# Mutating a nanobody against a bacterial recombinase

The target is a bacterial recombinase, possibly a single domain of it. The binding site spans strands, neighbouring helices and a few loop residues.

Target sequence: MPARANRRVKFTAEADDDIASAYYWYEEREIGLGEEFLRAIAARISLILRHPEMFPVALDNVRRAILRRFPYEIFYEVVENDLIVHAVFACSQDPERWKRPLRTP

Starting nanobody: QWQLVESGGGLVQAGGSLRLSCTASGFDVDGFFMGWYRQTAGNEREWVALIFRSGITLYADSVKGRFTISRDNAKNTVYLQMNSLKPEDTAVYYCTADPLDEIDEGDYYWGQGTPVTVSS

A model of the two together, with the target as the first chain:
Amino acid sequence: MPARANRRVKFTAEADDDIASAYYWYEEREIGLGEEFLRAIAARISLILRHPEMFPVALDNVRRAILRRFPYEIFYEVVENDLIVHAVFACSQDPERWKRPLRTP
Amino acid sequence: QWQLVESGGGLVQAGGSLRLSCTASGFDVDGFFMGWYRQTAGNEREWVALIFRSGITLYADSVKGRFTISRDNAKNTVYLQMNSLKPEDTAVYYCTADPLDEIDEGDYYWGQGTPVTVSS
């Protein structure tokens, strides 16, 4: 019975810190915005779990998934049964530019 | 010796609620990345809810808005409050702990599982 939604989700210490930093940064800008960011992270992880090969390879076996509505990318790798989130980085563009478009869907 | 013990499972009618508990011994739950997974018959385990050391939580789409993961450091326990249960939530629920100081596939700690049956 090969349901491919069986992968464990692991976060490196770096990814844990990345998500927390982004969350608090958004909450400082507007109460509730960090929560919207977390919902975007969760939705993207769920999509990756259903289609782990959907997003392009960035380097070696690491793939890059861009969030909808937030200028952040999830860098992840699938190793056997694990989905490993290595990092969650802001796009390399001007941070002020990315932050402003997210307030206007 | 490091252990995770799940409890709180049982039989409940659709629309009902259950609260699962995961009590750790040998380590502190606030020092680990904690989570709940579930396994339905004939399938592999699937992600349900995660709680970071910071207290930030993430949920799978299938349970968002119905399930809540939380942590009580004084009792060294992680909880999963499951509301508005559906028959498709029927599964064995497993608690996990992941030491974030390094990533190693062999360093996951799992409990024995607690079965939940949701009748229609």

All structures and all effects on binding described here are computed rather than measured. Residues are numbered sequentially along each chain, and mutations always belong to the binder.

## Ser54→Val

Problem: Is Ser54→Val predicted to let the binder engage the target more strongly?

Solution: No, far less strongly than the starting design. In CDR2, Ser54 only grazes target Ala20 and Tyr24, yet valine leaves no reliable model of the complex. Its branched side chain may fit this loop poorly.

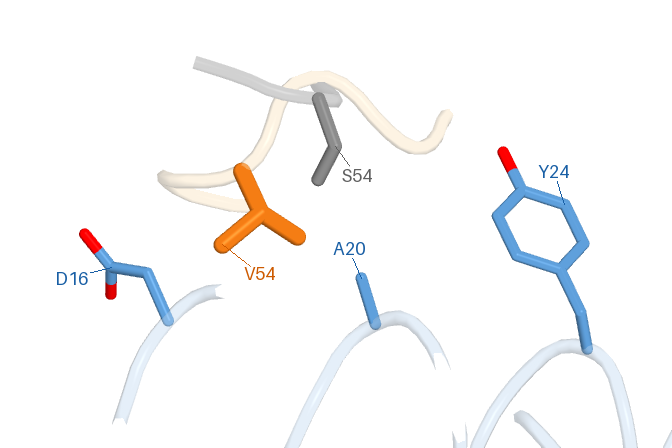
Ser54→Val near target Asp16, Ala20 and Tyr24, with the old side chain gray, the new one orange and target residues blue. The close-ups each come from a single predicted structure, whose polar contacts are dashed; a bond that most other predictions lack is treated as absent in the text.

## Ile56→His, Leu100→Val, Asp104→Thr and Glu105→Ser

Problem: Is the design with Ile56→His, Leu100→Val, Asp104→Thr and Glu105→Ser predicted to improve on the start?

Solution: No, it is a large step backward and cannot be placed with confidence. Beforehand, CDR2's Ile56 rests against target Ala20, Tyr23 and Leu38. In CDR3, Leu100 meets target Ala13 and Asp16, Asp104 has no stable partner, and Glu105 lies near the like-charged target Glu80. Polar histidine may suit the hydrophobic patch poorly, but no single mutation can be blamed.

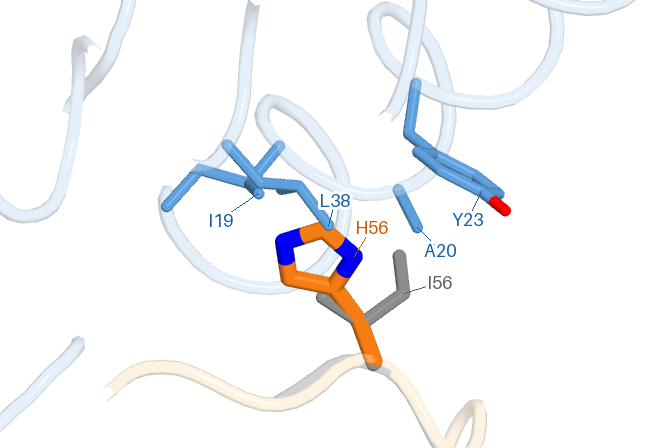
Ile56→His, overlaid on the earlier pose, with target Ile19, Ala20, Tyr23 and Leu38.

## Asp101→Tyr

Problem: Should Asp101→Tyr be considered a gain-of-binding mutation?

Solution: Yes, it gains predicted binding and is carried forward. Neither residue at this CDR3 position holds a steady target contact, so the benefit may be indirect. Binder Phe33 now meets target Asp16, and the binder's Ala97 backbone hydrogen-bonds to target Arg8. Meanwhile, binder Trp47 and Leu100 lose contact with target Val9 and Asp16, respectively.

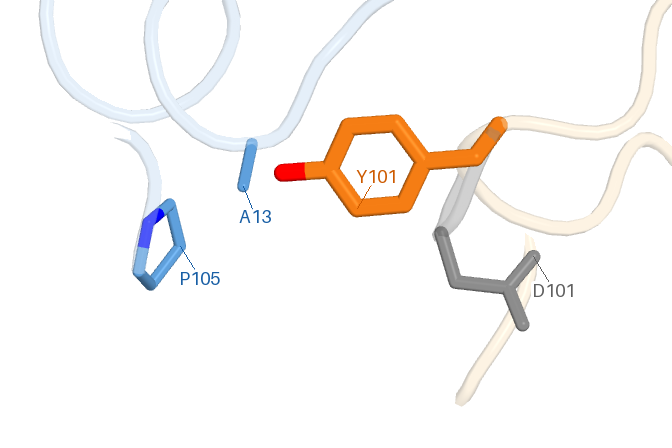
Asp101→Tyr, with the old binder overlaid on the new pose, beside target Ala13 and Pro105.

## Leu100→Glu

Problem: If we make Leu100→Glu, do we lose predicted affinity?

Solution: Yes, it falls. Leucine rests on target Ala13, whereas glutamate finds no lasting partner, perhaps because its charge is unwelcome near target Asp16. Binder Leu50 also loses target Phe11, and binder Asp98 loses its salt bridge to target Arg8.

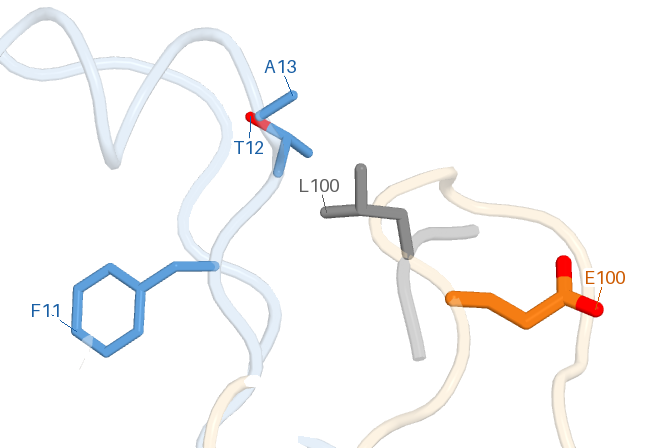
Leu100→Glu beside target Phe11, Thr12 and Ala13.

## Ser54→Pro

Problem: Good or bad for predicted binding: Ser54→Pro?

Solution: Very bad. Serine merely brushes target Ala20, but proline yields no trustworthy pose. Together with the valine result, this suggests that the loop needs a small, polar residue that leaves its backbone unconstrained.

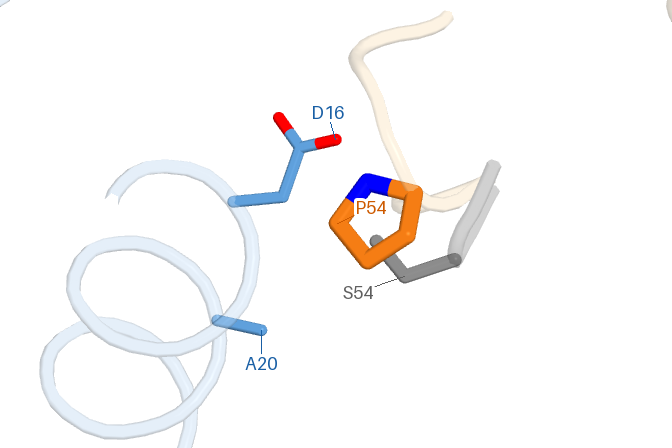
Ser54→Pro near target Asp16 and Ala20.

## Phe33→Asp

Problem: Will Phe33→Asp let the binder engage the target more strongly?

Solution: Yes, more strongly in the prediction, and it joins Tyr101 in the best design so far. This CDR1 position trades aromatic packing against target Phe11 and Asp16 for a negative charge near that same Asp16. Like charges ordinarily repel, so these contacts do not explain the gain.

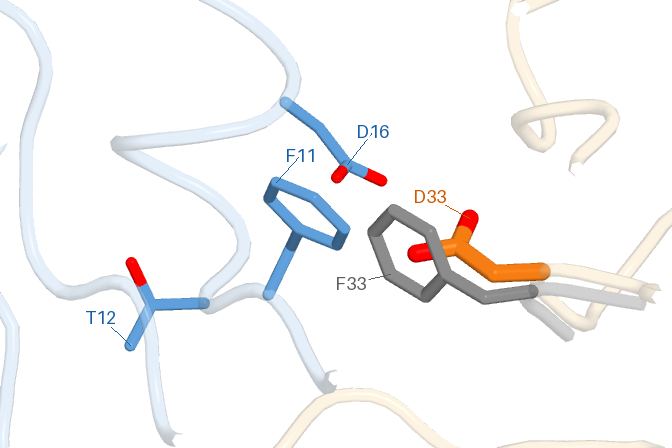
Phe33→Asp with target Phe11, Thr12 and Asp16.

## Asp33→Gly

Problem: Is Asp33→Gly predicted to be an improvement on the best design so far?

Solution: No, a large step backward. Glycine removes the charge near target Asp16 but makes no stable contact, and binder Asp98 loses its salt bridge to target Arg8. Added flexibility may unsettle the binding surface.

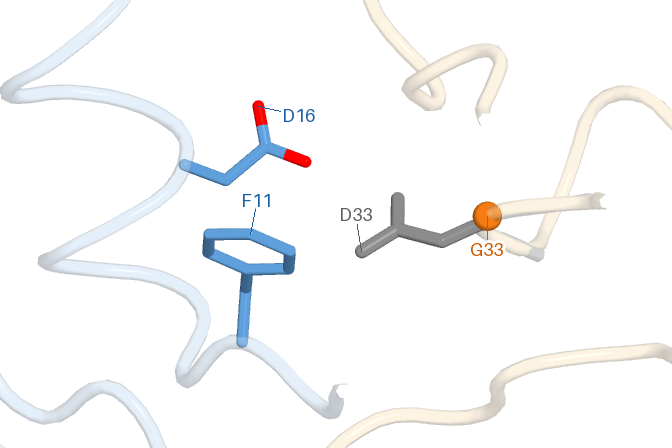
Asp33→Gly beside target Phe11 and Asp16.

## Phe52→Thr

Problem: Should Phe52→Thr count as a gain-of-binding mutation?

Solution: No, it loses predicted binding. In CDR2, phenylalanine lies against target Phe11 and Ile19. Threonine keeps the Phe11 contact and hydrogen-bonds to target Asp16, as binder Ser54 now does, while binder Ile56 picks up target Ile19. However, binder Arg53 loses its salt bridge to Asp16, and the new bonds may not repay the loss of both ring and bridge.

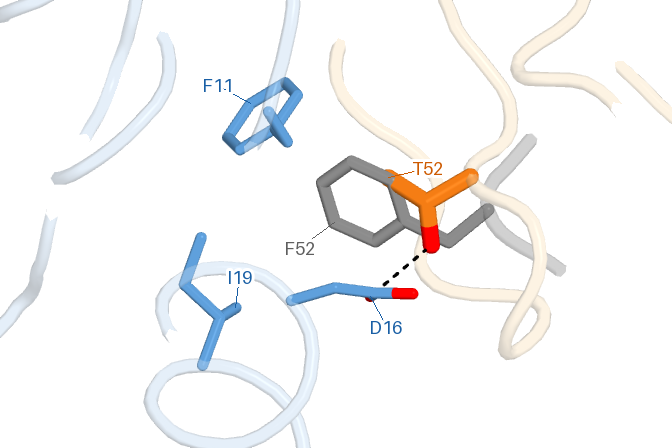
Phe52→Thr with target Phe11, Asp16 and Ile19.

## Asp33→Arg, Thr96→Trp, Asp98→Gln and Leu100→Ala

Problem: If we make Asp33→Arg, Thr96→Trp, Asp98→Gln and Leu100→Ala, do we lose affinity?

Solution: Yes, predicted affinity falls steeply, and no dependable pose emerges. Previously, Asp33 sits near target Asp16, CDR3's Thr96 touches target Arg8, Asp98 pairs with that arginine and touches target Lys10, and Leu100 meets target Ala13. Charge reversal, added bulk, a lost salt bridge or reduced packing could each contribute.

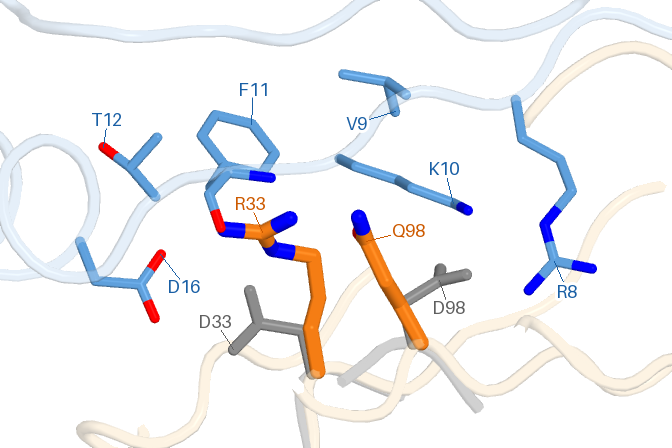
Asp33→Arg and Asp98→Gln, overlaid on the earlier pose, with target Arg8 through Thr12 and Asp16.

## Arg53→Lys, Thr96→Ala, Tyr101→Phe and Tyr108→Arg

Problem: Good or bad for predicted binding: Arg53→Lys, Thr96→Ala, Tyr101→Phe and Tyr108→Arg together?

Solution: Very bad. In CDR2, Arg53's salt bridge to target Asp16 dwindles to a glancing touch. In CDR3, Ala96 still meets target Arg8, but Phe101 loses the contacts that Tyr101 by now makes with target Thr12 and Ile84. Arg108 gives up tyrosine's packing against target Arg8 and Lys10, plausibly through repulsion. The effects cannot be separated.

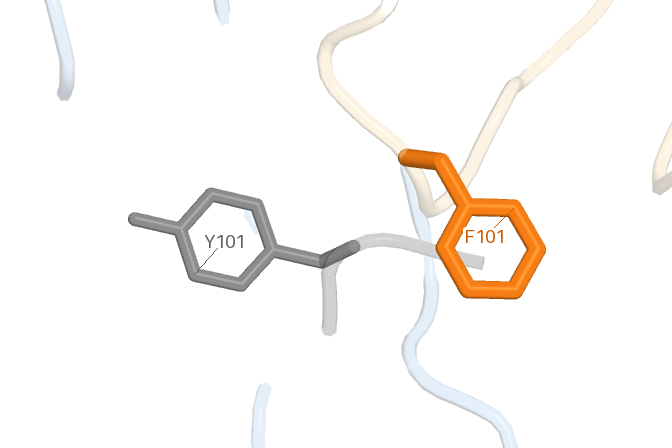
Tyr101→Phe, with the old binder overlaid on the new pose and no target residue close enough to draw.

## Tyr109→Phe

Problem: Is Tyr109→Phe expected to let the binder engage the target more strongly?

Solution: No, about as strongly, so Tyr109 stays. Either ring at this CDR3 position only skims target Arg8, suggesting that the hydroxyl adds little.

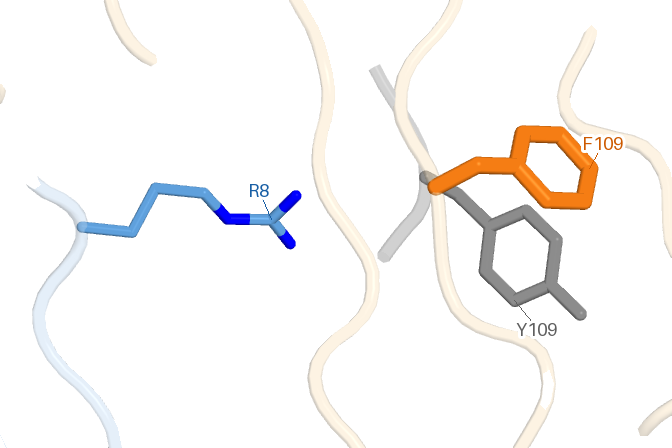
Tyr109→Phe near target Arg8.

## Asp98→Glu

Problem: Would you expect Asp98→Glu to improve on the best design so far?

Solution: No, the two are predicted to be roughly equal, and Asp98 stays. Both acids form a salt bridge with target Arg8 and lean on target Lys10, so the site seems to tolerate extra length when the charge is preserved.

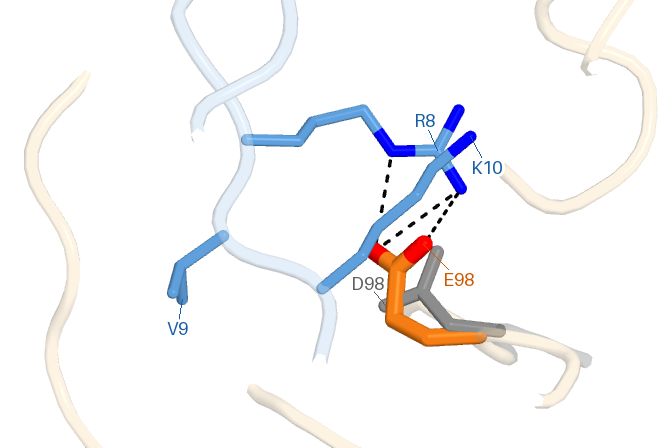
Asp98→Glu with target Arg8, Val9 and Lys10.

## Leu50→Ser

Problem: Should Leu50→Ser be considered a gain-of-binding mutation?

Solution: No, it loses predicted binding. CDR2's Leu50 presses against target Phe11, a contact that serine is probably too short and polar to replace.

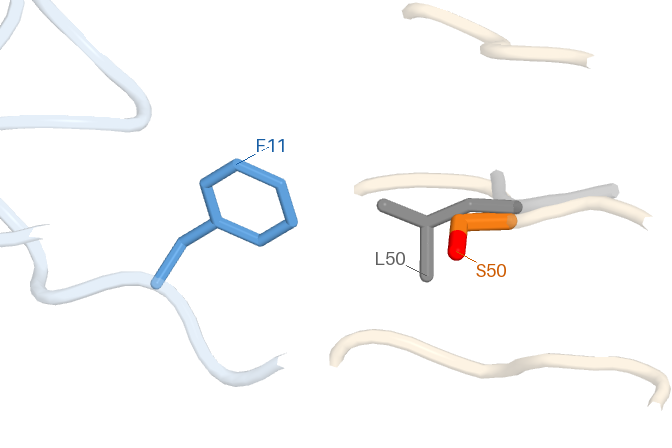
Leu50→Ser beside target Phe11.

## Arg53→Tyr, Tyr59→Phe, Asp98→Tyr and Leu100→Tyr

Problem: If we make Arg53→Tyr, Tyr59→Phe, Asp98→Tyr and Leu100→Tyr, do we lose affinity?

Solution: Yes, computed affinity drops sharply, leaving the pose uncertain. Tyrosines cannot reproduce the salt bridges from Arg53 to target Asp16 and from Asp98 to target Arg8, and a ring replacing Leu100 may crowd target Ala13. CDR2's Tyr59 has only a marginal contact with target Ala42 to lose. Which mutation matters most is unresolved.

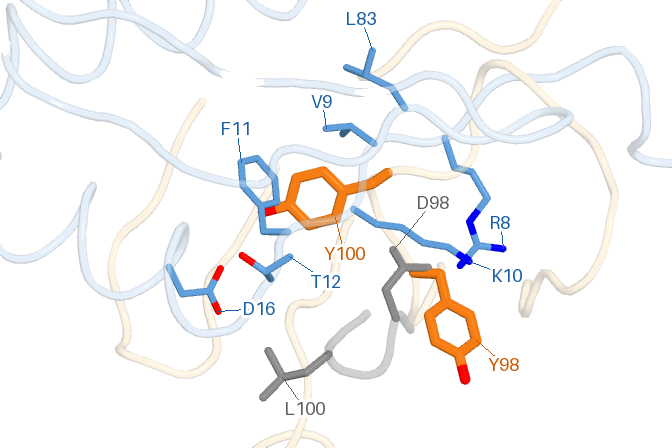
Leu100→Tyr and Asp98→Tyr, overlaid on the earlier pose, with target Arg8 through Thr12, Asp16 and Leu83.

## Thr96→Glu

Problem: Good or bad for predicted binding: Thr96→Glu?

Solution: Bad. Threonine sits against target Arg8, whereas glutamate hardly touches it despite the complementary charge. Binder Ala97 and Asp98 lose their bonds to that arginine, and binder Leu100 leaves target Ala13, although binder Asp61 gains target Ala43. The longer acid may disrupt an existing network.

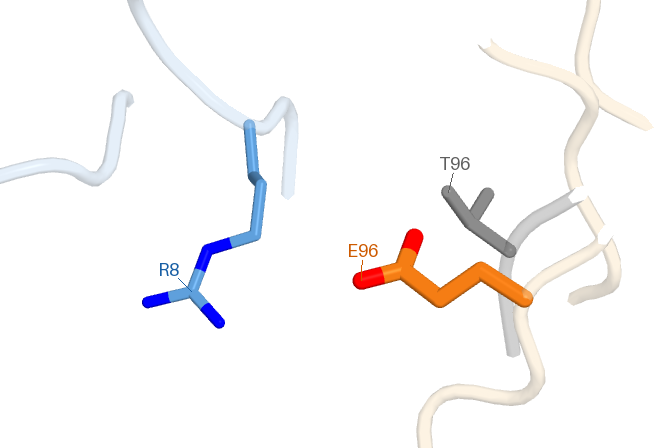
Thr96→Glu near target Arg8.

## Phe52→Thr, Leu100→Gln, Glu105→Ser and Tyr108→Thr

Problem: Will Phe52→Thr, Leu100→Gln, Glu105→Ser and Tyr108→Thr let the binder engage the target more strongly?

Solution: Yes, far more strongly in the prediction, and all four are kept. Thr52 exchanges packing against target Phe11 and Ile19 for a hydrogen bond to target Asp16. Gln100 retains target Ala13, adds target Thr12 and also bonds to Asp16, as does the binder's Ser54 backbone. Position 105 has no steady contact before or after, and Thr108 keeps target Arg8 while releasing Lys10.

Elsewhere, binder Trp47 trades target Ala42 for Val9 and Ile45, binder Arg45 leaves target Asn6, and binder Arg53 loses its bridge to Asp16. The hydrogen bonds converging on Asp16 may explain the gain. Since Phe52→Thr alone does worse, the improvement depends on at least one accompanying mutation.

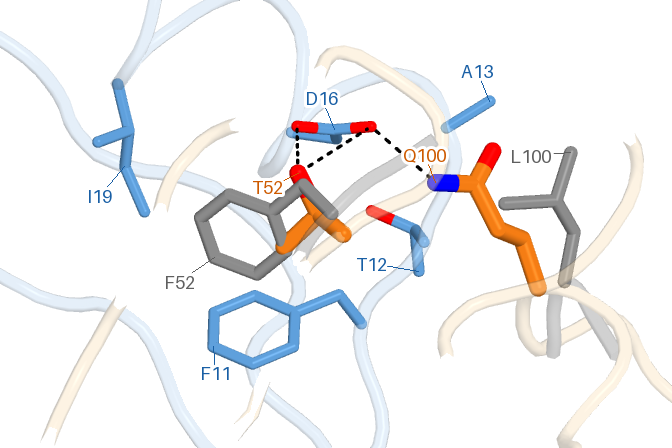
Leu100→Gln and Phe52→Thr with target Phe11, Thr12, Ala13, Asp16 and Ile19.

## What this target wants from a binder

The best design overall carries Phe33→Asp, Phe52→Thr, Leu100→Gln, Asp101→Tyr, Glu105→Ser and Tyr108→Thr. It is predicted to bind far better than the start, with a confidently modelled interface.

Final sequence: QWQLVESGGGLVQAGGSLRLSCTASGFDVDGFDMGWYRQTAGNEREWVALITRSGITLYADSVKGRFTISRDNAKNTVYLQMNSLKPEDTAVYYCTADPQYEIDSGDTYWGQGTPVTVSS

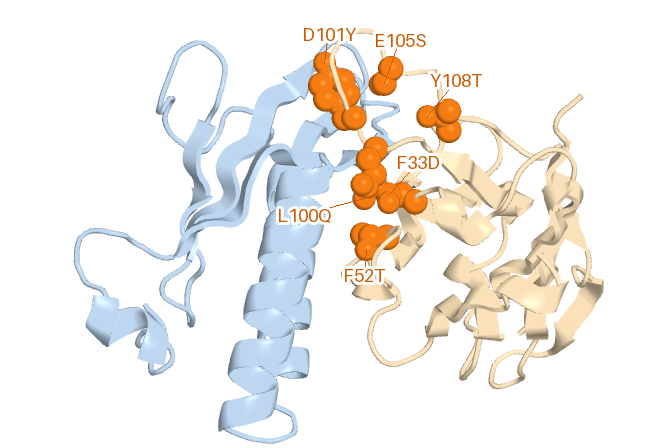
The final complex, with the target pale blue, the binder pale orange and the mutated side chains as orange spheres.

The predictions favor hydrophobic side chains at binder Trp47, Leu50, Ile56 and Leu58, covering target Val9, Phe11 and the adjoining helices. Around target Asp16, they favor the hydrogen-bonding set of Thr52, Ser54 and Gln100. Along the target strand, they favor an acid at binder position 98 and tyrosine at 101. In the final model, Asp98 pairs with target Lys10, binder Asp107 pairs with target Arg8, and Tyr101 makes a backbone hydrogen bond with target Phe11. Aspartate is preferred at binder position 33, for reasons that remain unclear.

The predictions argue against valine or proline at binder position 54, glycine at 33, serine at 50, glutamate at 96 or 100, and threonine at 52 introduced on its own.